# Design review: a four-helix minibinder on the enamine deaminase RidA

## The starting design and how it sat

The target was the enamine deaminase RidA from an unclassified Polaromonas; the sequence used may be one domain of it. RidA proteins clear reactive enamine and imine intermediates. The binder was a 79-residue minibinder. Every structure and every change in binding described here was computed, and none was checked by measurement.

Target sequence: MQDLRWPSAAGGRSRVVARDAQVFAVANASDAGLDFAGQLAQTLAMLDAHLAHVGASRASLLSVQIFLTDFQHKPVLDAAWREWIGDDSATWPQRAVIGAQLDGGLLVEMVVTAFR

Starting binder sequence: GPEDYRDPFDDPEMAKKFPKPELSAYRDVLKMVIRGLKRELKKAEEKGDEESKKEAEMLRKEIEEAEGNLKKVEKKMKE

Here is the predicted structure of the unmutated complex.
Amino acid sequence: MQDLRWPSAAGGRSRVVARDAQVFAVANASDAGLDFAGQLAQTLAMLDAHLAHVGASRASLLSVQIFLTDFQHKPVLDAAWREWIGDDSATWPQRAVIGAQLDGGLLVEMVVTAFR
Amino acid sequence: GPEDYRDPFDDPEMAKKFPKPELSAYRDVLKMVIRGLKRELKKAEEKGDEESKKEAEMLRKEIEEAEGNLKKVEKKMKE
Repeated sequence: MQDLRWPSAAGGRSRVVARDAQVFAVANASDAGLDFAGQLAQTLAMLDAHLAHVGASRASLLSVQIFLTDFQHKPVLDAAWREWIGDDSATWPQRAVIGAQLDGGLLVEMVVTAFR
Repeated sequence: GPEDYRDPFDDPEMAKKFPKPELSAYRDVLKMVIRGLKRELKKAEEKGDEESKKEAEMLRKEIEEAEGNLKKVEKKMKE
């Protein structure tokens, strides 16, 4: 079995797990003191890093659930997402944006699956 | 949450197992965020209705803050 895991520093969970072609990842900002655009940029950079560590990329994404604490941020999210995901519509994942409370001052969190 | 990372740019155990995520990756994504916001700002300014004027003001504030963060990141990369 060729499971790849990046264990969380907090223990008890993994930041990314890959088994065969399937990838499961979570990303959020490491600095919850940043404004929304800053937290979003950290979240997306973390997602890039998690995908890269298991041999995946943005083009590998199948499903993305985005949790927002405040929908006033959604225009910023949508603008940044469009730029980040790029123009190749054949690689665009399924995406849902869901309102939720998040821990510790986080404004955004992403839960994704990918197929590598 | 944030405790999963401890600090992804200086966690020595992560650096041993995986390449340390670089400030350059964060800088590059932040540039993408800013570019996306500027594109949306231009659209809102061209449309010009009352809803678009409110969106443009919010976008200008977000861009200004994000550009300030970008300067801080770029300065830290030189240290």

The binder's helix 3 lay along the target's A41, L44 and A45, with V29, L30 and V33 facing them. Further along, binder R35 and R39 formed salt bridges with target E83, and binder L37 sat on target V76. Helix 4 added M58 against target P75 and brought E65 and N69 close to target D35. The N-terminal segment ran past target S8 to R13 and N28 to S30, where binder Y5 made broad contact.

## Helix 3 and the N-terminal segment

The first design combined M32Q and M58V. Its grip on the target was predicted to be no tighter or looser than before, so the parent stayed as it was. Binder M32 had rested on target R58, E83 and W84; Q32 kept W84 and hydrogen-bonded to R58. V58 lost M58's contact with target P75. The new polar contact may have offset some of the lost packing.

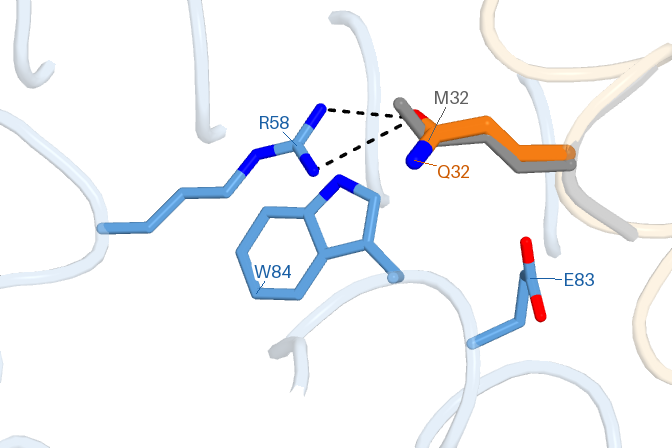
Close-up of M32Q with target residues R58, E83 and W84; the old side chain is gray, the new one orange and the target blue. Throughout, dashed lines are the polar contacts of just the one model drawn; some don't hold up in repeat predictions, and the text doesn't count them.

With L30V and L37N, the binder appeared in the prediction to bind the target far less tightly, and the parent was kept. Binder L30 had packed against target A41, and L37 against target V76. The variant gave no reliable pose, so its new contacts can't be read. Polar asparagine was probably a poor replacement for leucine beside V76, but the two substitutions were not separated.

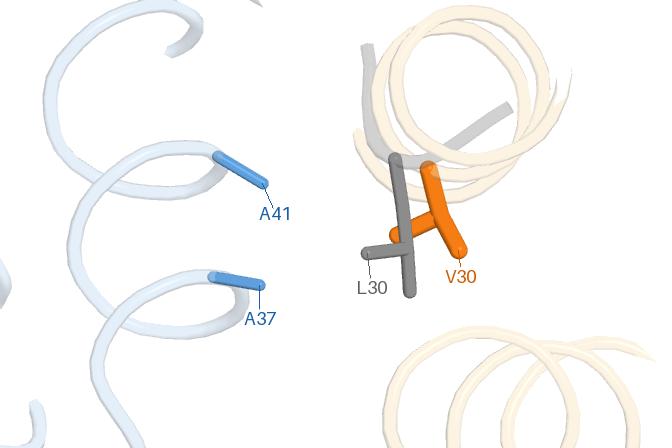
Close-up of L30V, laid onto the earlier design's pose, with target residues A37 and A41.

Re: G1R, P2T, F18L and M32W on this binder, the prediction was that it bound the target more loosely, and the parent was unchanged. W32 kept M32's contacts with target R58, E83 and W84. Elsewhere the pose shifted: G1's backbone hydrogen bond to target N28 went, as did P2's packing on S30 and L106, F18's on W6 and H53, and E3's salt bridge with R13. The breadth of that loss may explain the result, but no one substitution can be blamed.

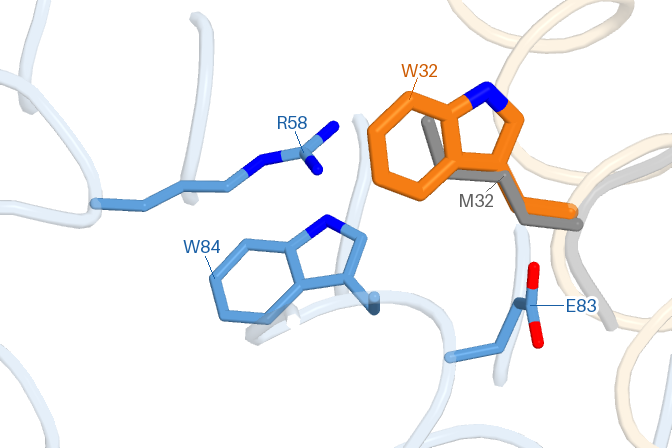
Close-up of M32W with target residues R58, E83 and W84.

For the binder in complex with the target, the variant with Y5L, P8R, R39D and E40M was predicted to be a strongly affinity-reducing change. The parent stood. Binder Y5 had packed on target R15, N28, A29, S30, M46 and H50; L5 held none of these in the shifted pose. D39 lost R39's salt bridge with target E83, while M40 kept A79 and added P75. Replacing a base with an acid near E83 was probably unfavorable, though its share of the drop is unknown.

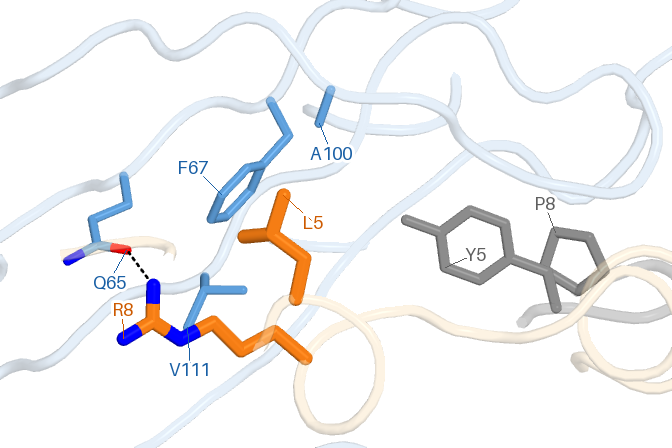
Close-up of Y5L and P8R, with the old binder laid onto the new pose, and target residues Q65, F67, A100 and V111.

A25G — predicted call: no difference. The parent kept its alanine. Binder A25 only grazed target A45, and so did G25. Both residues are very small, so there was probably little contact to lose.

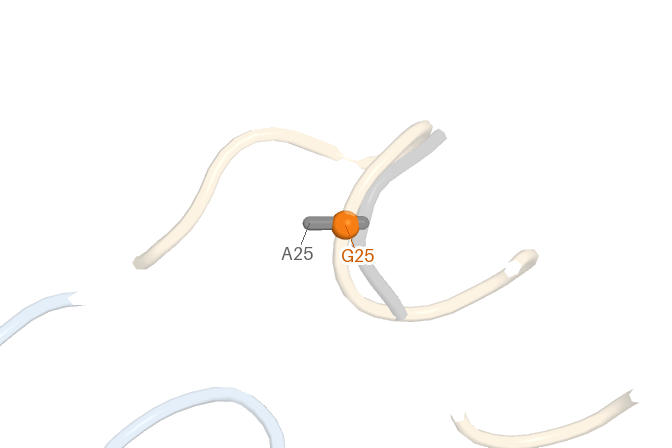
Close-up of A25G, with no target residue close enough to be drawn.

The grip of the variant with D4S, A15V, S24E and Y26K was predicted to be much looser than before, and none of the four was carried forward. Binder D4 had a salt bridge with target R13 and hydrogen bonds to S8 and A9; S4 held none of them. Y26 had packed on target A41 and Q42, where K26 made only passing contact. Placing lysine's charge beside nonpolar A41 was probably unfavorable, but the pose also moved and the effects were not separated.

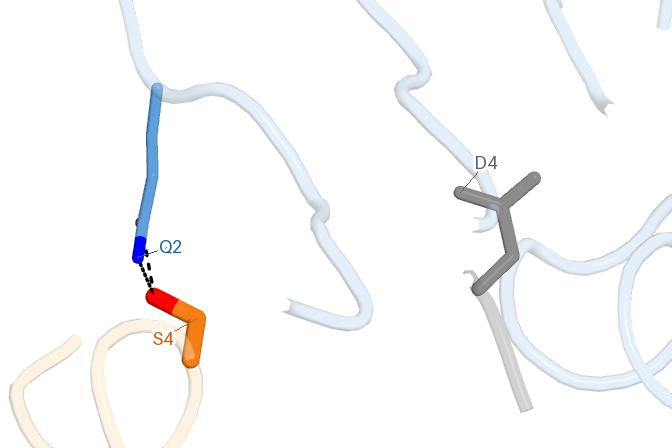
Close-up of D4S, with the old binder laid onto the new pose, and target residue Q2.

With M14Y and V29W, the binder appeared in the prediction to bind the target far less tightly, so the parent remained. Binder M14 had no steady contact, whereas V29 packed on target A41, L44 and A45. No trustworthy pose came back. Tryptophan may simply have been too large for the space V29 filled, though M14Y was changed at the same time.

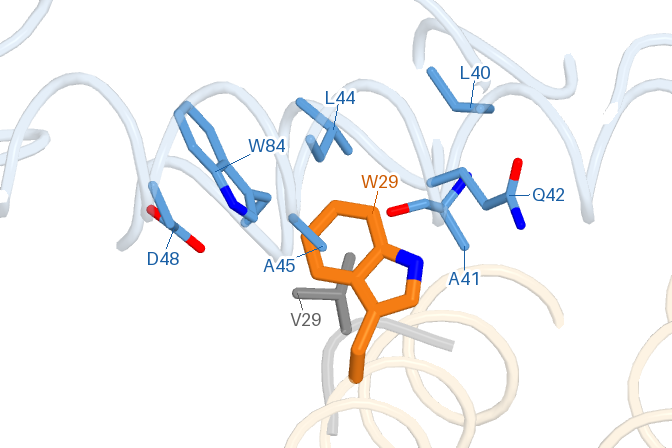
Close-up of V29W, laid onto the earlier design's pose, with target residues L40, A41, Q42, L44, A45, D48 and W84.

## Helix 4 around D35

Re: N69D on this binder, the prediction was that it bound the target more tightly, and D69 joined the parent. Binder N69 had hydrogen-bonded to target D35; D69 instead placed a second negative charge near it. On contacts alone that looks unfavorable, so they do not explain the gain.

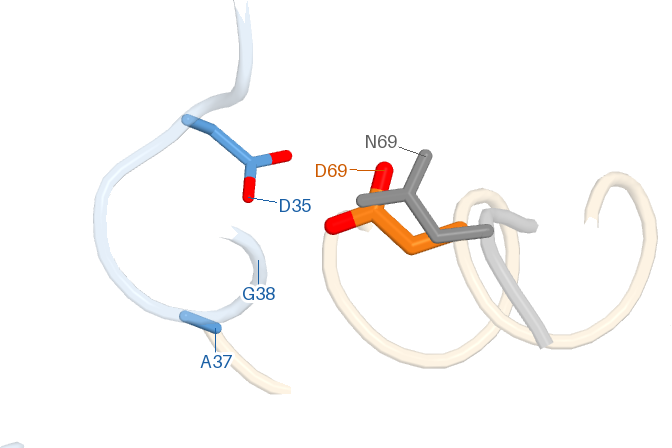
Close-up of N69D with target residues D35, A37 and G38.

For the binder in complex with the target, the variant with P8K and E65S was predicted to be an affinity-enhancing change, and both substitutions entered the parent. Binder E65 had sat near target D35 with the same charge; S65 packed on D35 and hydrogen-bonded to it. K8 came near target R13, also with like charge. The pose shifted, giving up P2's contacts with S30 and L106 but adding P19 on R15, P21 on A45 and a hydrogen bond from E62 to the backbone of A37. Relief of the repulsion at D35 is a plausible reason, though E65S was not tested alone.

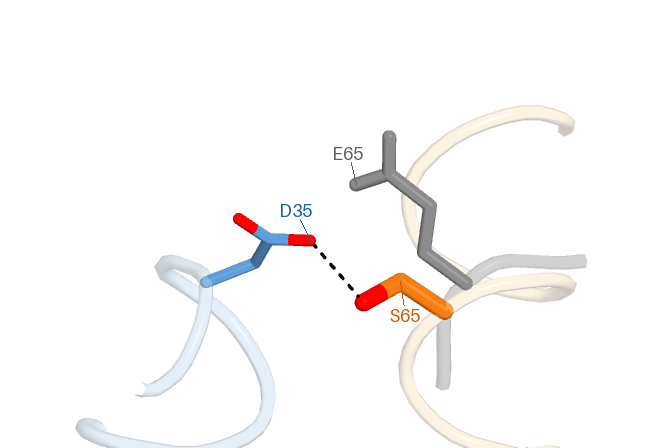
Close-up of E65S with target residue D35.

K17L, R35L, E55M and D69S — predicted call: worse. The parent kept all four original residues. L35 still touched target E83 but lost R35's salt bridge, M55 held E55's place on target P75, and S69 only brushed D35. The shifted pose also lost the recent contacts of P19, P21 and E62, while E3 regained its salt bridge with R13. The contacts do not show which substitution mattered.

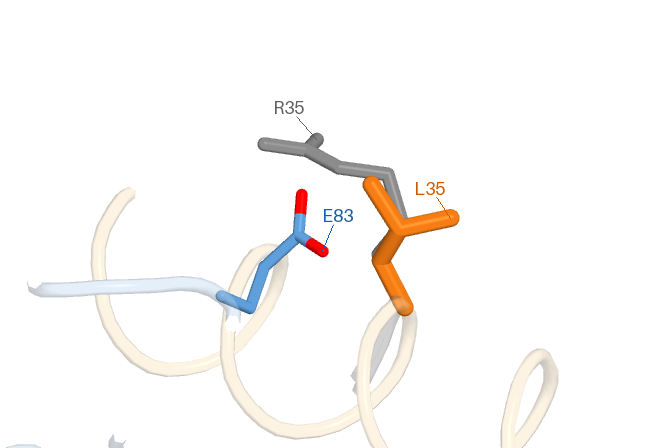
Close-up of R35L with target residue E83.

## The V76 patch and the loop at position 10

The M58I variant's grip on the target was predicted to be no tighter or looser than before, and the parent kept M58. Binder M58 had packed on target P75 and V76, while I58 only skimmed Q72 and V76. Isoleucine is still nonpolar, which may be enough at this position.

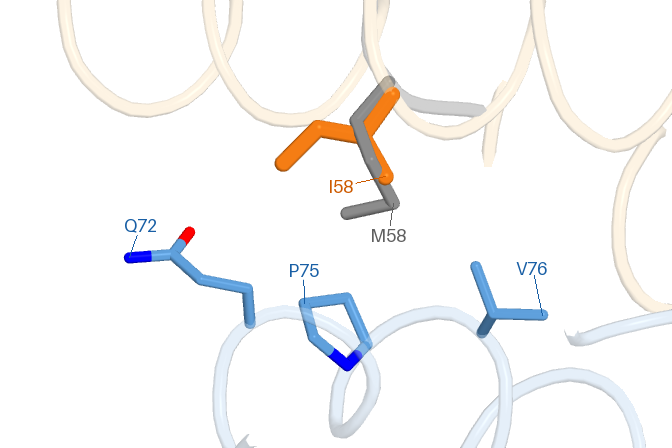
Close-up of M58I with target residues Q72, P75 and V76.

With L37S and L59G, the binder appeared in the prediction to bind the target less tightly, and neither was adopted. S37 barely reached target V76, where L37 had packed, and G59 lost L59's light touch on the same residue. The pose shifted, and V33 gained contacts with A37 and L40. The likeliest reason is the loss of nonpolar surface over V76, shared between two substitutions.

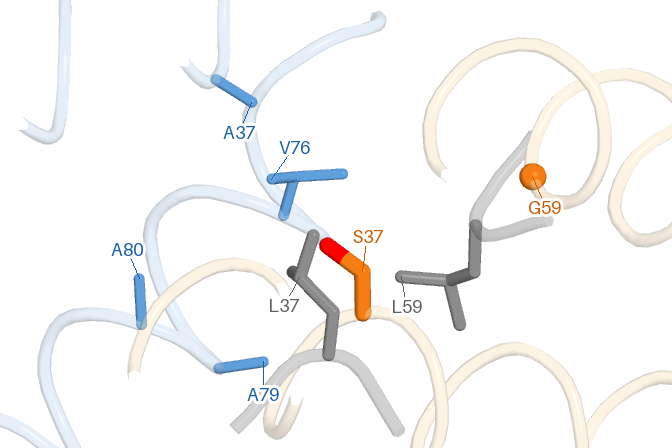
Close-up of L37S and L59G with target residues A37, V76, A79 and A80.

Re: D10E on this binder, the prediction was that it bound the target just like the parent, which kept D10. Neither residue had a steady target contact, and the charge was the same. Binder D4 lost its salt bridge with target R13, with no predicted penalty.

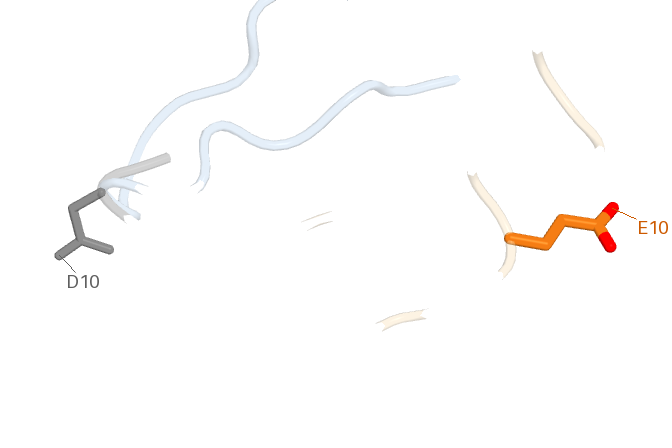
Close-up of D10E, with the old binder laid onto the new pose and no target residue close enough to be drawn.

## Position 26 and its surroundings

For the binder in complex with the target, the variant with D7L, F9Y, K17V and Y26R was predicted to be a strongly affinity-reducing change, and the parent was left alone. Binder Y26 had packed on target A41 and Q42, and D7 had lightly touched D103. No dependable pose was returned. Arginine's charge beside A41 is a likely contributor, as lysine's may have been earlier, but it was one change of four.

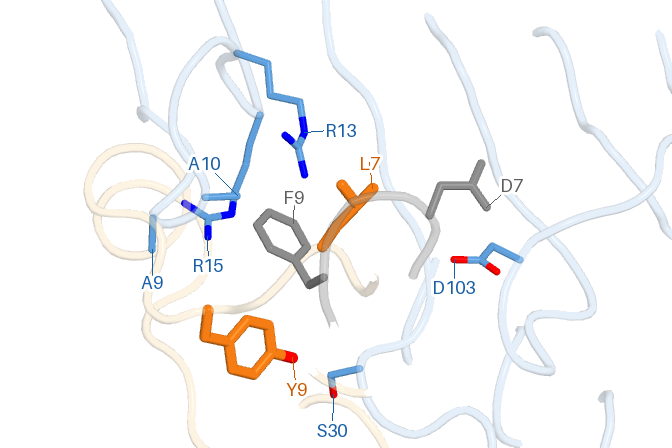
Close-up of D7L and F9Y, laid onto the earlier design's pose, with target residues A9, A10, R13, R15, S30 and D103.

D7T, M14Y, Y26L and L59M — predicted call: better. All four entered the parent. L26 kept Y26's contacts with target A41 and Q42, and M59 packed on P75 and V76, where L59 had barely reached V76. T7 lost D7's faint contact with D103, Y14 exchanged M14's packing on A10 for light touches on S30 and A32, and D4 lost its salt bridge with R13. The added nonpolar contact from M59 may have helped, but the gain belongs to the group.

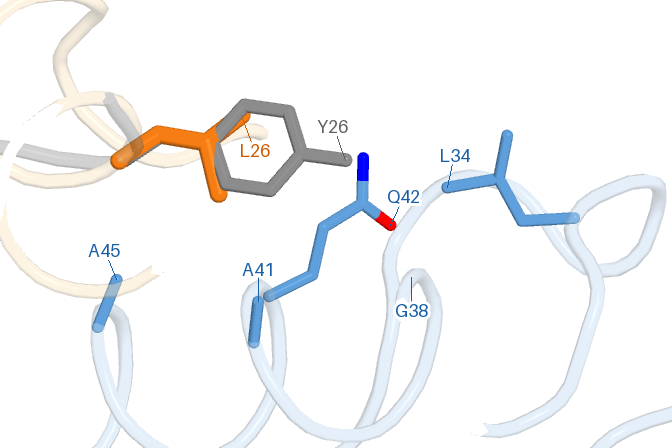
Close-up of Y26L with target residues L34, G38, A41, Q42 and A45.

The grip of the variant with P21K, A25L, R35N and S65K was predicted to be looser than before, and the parent did not change. K21 lost P21's packing on target A45 and M46. L25 gained contact with A45, D48 and A49, and K65 formed a salt bridge with D35. N35 lost the one to E83, and in the shifted pose F18 left S30 and P19 left R15. Charged lysine was probably a poor substitute for proline beside A45 and M46, though the changes were not separated.

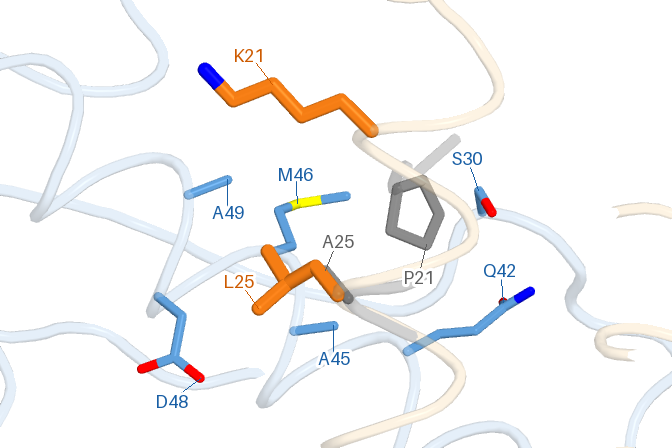
Close-up of A25L and P21K with target residues S30, Q42, A45, M46, D48 and A49.

With L26R, the binder appeared in the prediction to bind the target far less tightly, so L26 stayed in the parent. L26 had packed on target A41 and Q42, and the variant gave no pose worth reading. This was a single substitution, so the large drop belongs to it; a charged side chain beside A41 is the likely reason.

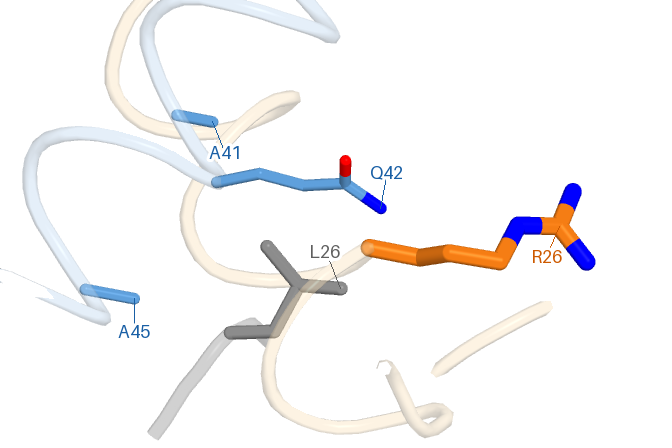
Close-up of L26R, laid onto the earlier design's pose, with target residues A41, Q42 and A45.

Re: R35N on this binder, the prediction was that it bound the target just like the parent, which kept R35. N35 only grazed target E83 and lost the salt bridge. F18 and P19 again left S30 and R15, so none of these losses carried a visible predicted cost. R39 may have still served E83.

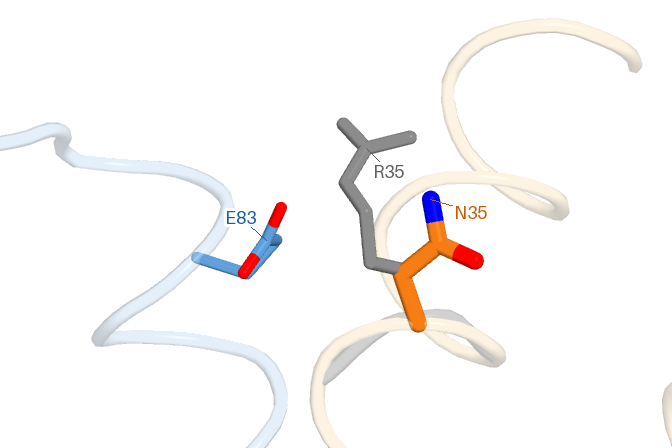
Close-up of R35N with target residue E83.

For the binder in complex with the target, the Y14Q variant was predicted to be an affinity-neutral change, and the parent kept Y14. Binder Y14 only brushed target S30 and A32, and Q14 had no steady contact, so there was probably little to lose.

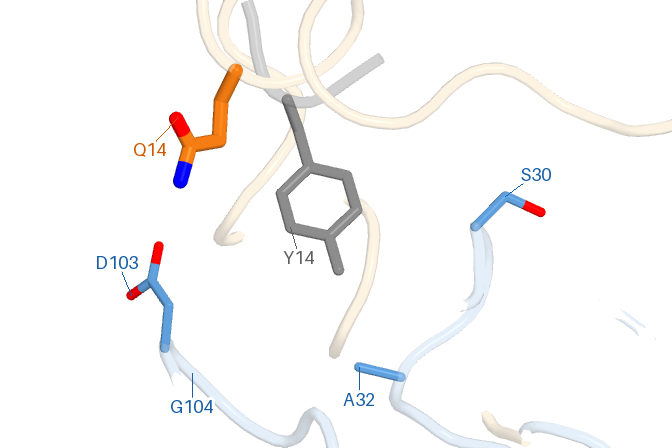
Close-up of Y14Q with target residues S30, A32, D103 and G104.

## The resulting design

The best design was the parent carrying D7T, P8K, M14Y, Y26L, L59M, E65S and N69D. It was predicted to bind far better than the starting design, with a confident modelled interface.

Final binder sequence: GPEDYRTKFDDPEYAKKFPKPELSALRDVLKMVIRGLKRELKKAEEKGDEESKKEAEMMRKEIESAEGDLKKVEKKMKE

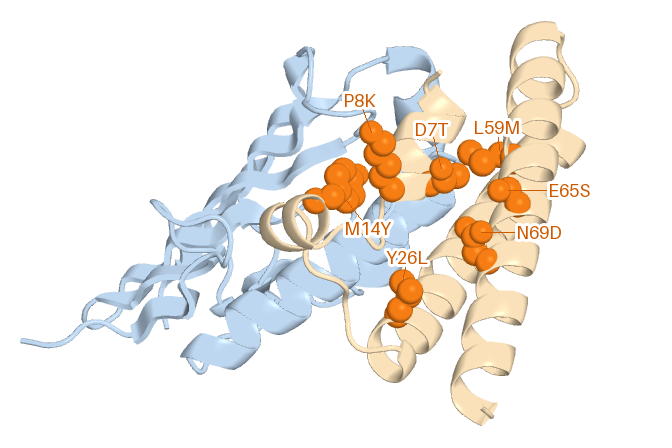
The whole final complex, with the target pale blue, the binder pale orange and the side chains that differ from the start shown as orange spheres.

## What this target wants from a binder

The predictions favor a nonpolar helix 3 against the target's A41, L44 and A45. Position 26 gave the clearest lesson: tyrosine and leucine both packed there, arginine alone caused a large predicted loss, and lysine and arginine also appeared in groups that fared far worse. Position 29 probably wants a modest aliphatic side chain, though tryptophan was tried only alongside another change.

Over target P75 and V76, the predictions favor nonpolar side chains at binder positions 37, 58 and 59. Polar replacements at 37 appeared only in losing pairs. Position 58 was forgiving: isoleucine alone, and valine in a pair, made no predicted difference.

Near target D35, serine at position 65 is favored over glutamate, with the caveat that P8K came with it. Aspartate at 69 was predicted to help on its own, for reasons the contacts do not show, so avoiding like charges is a guide here and not a rule.

Basic residues at 35 and 39 suit target E83, yet position 35 could lose its salt bridge without predicted cost. An acid at 39 is best avoided, on evidence from a group only. Positions 14 and 25 tolerated the single changes tried and look like places to adjust other properties. At the N-terminal segment, Y5 and its neighbors were changed only in groups, so their separate worth remains open.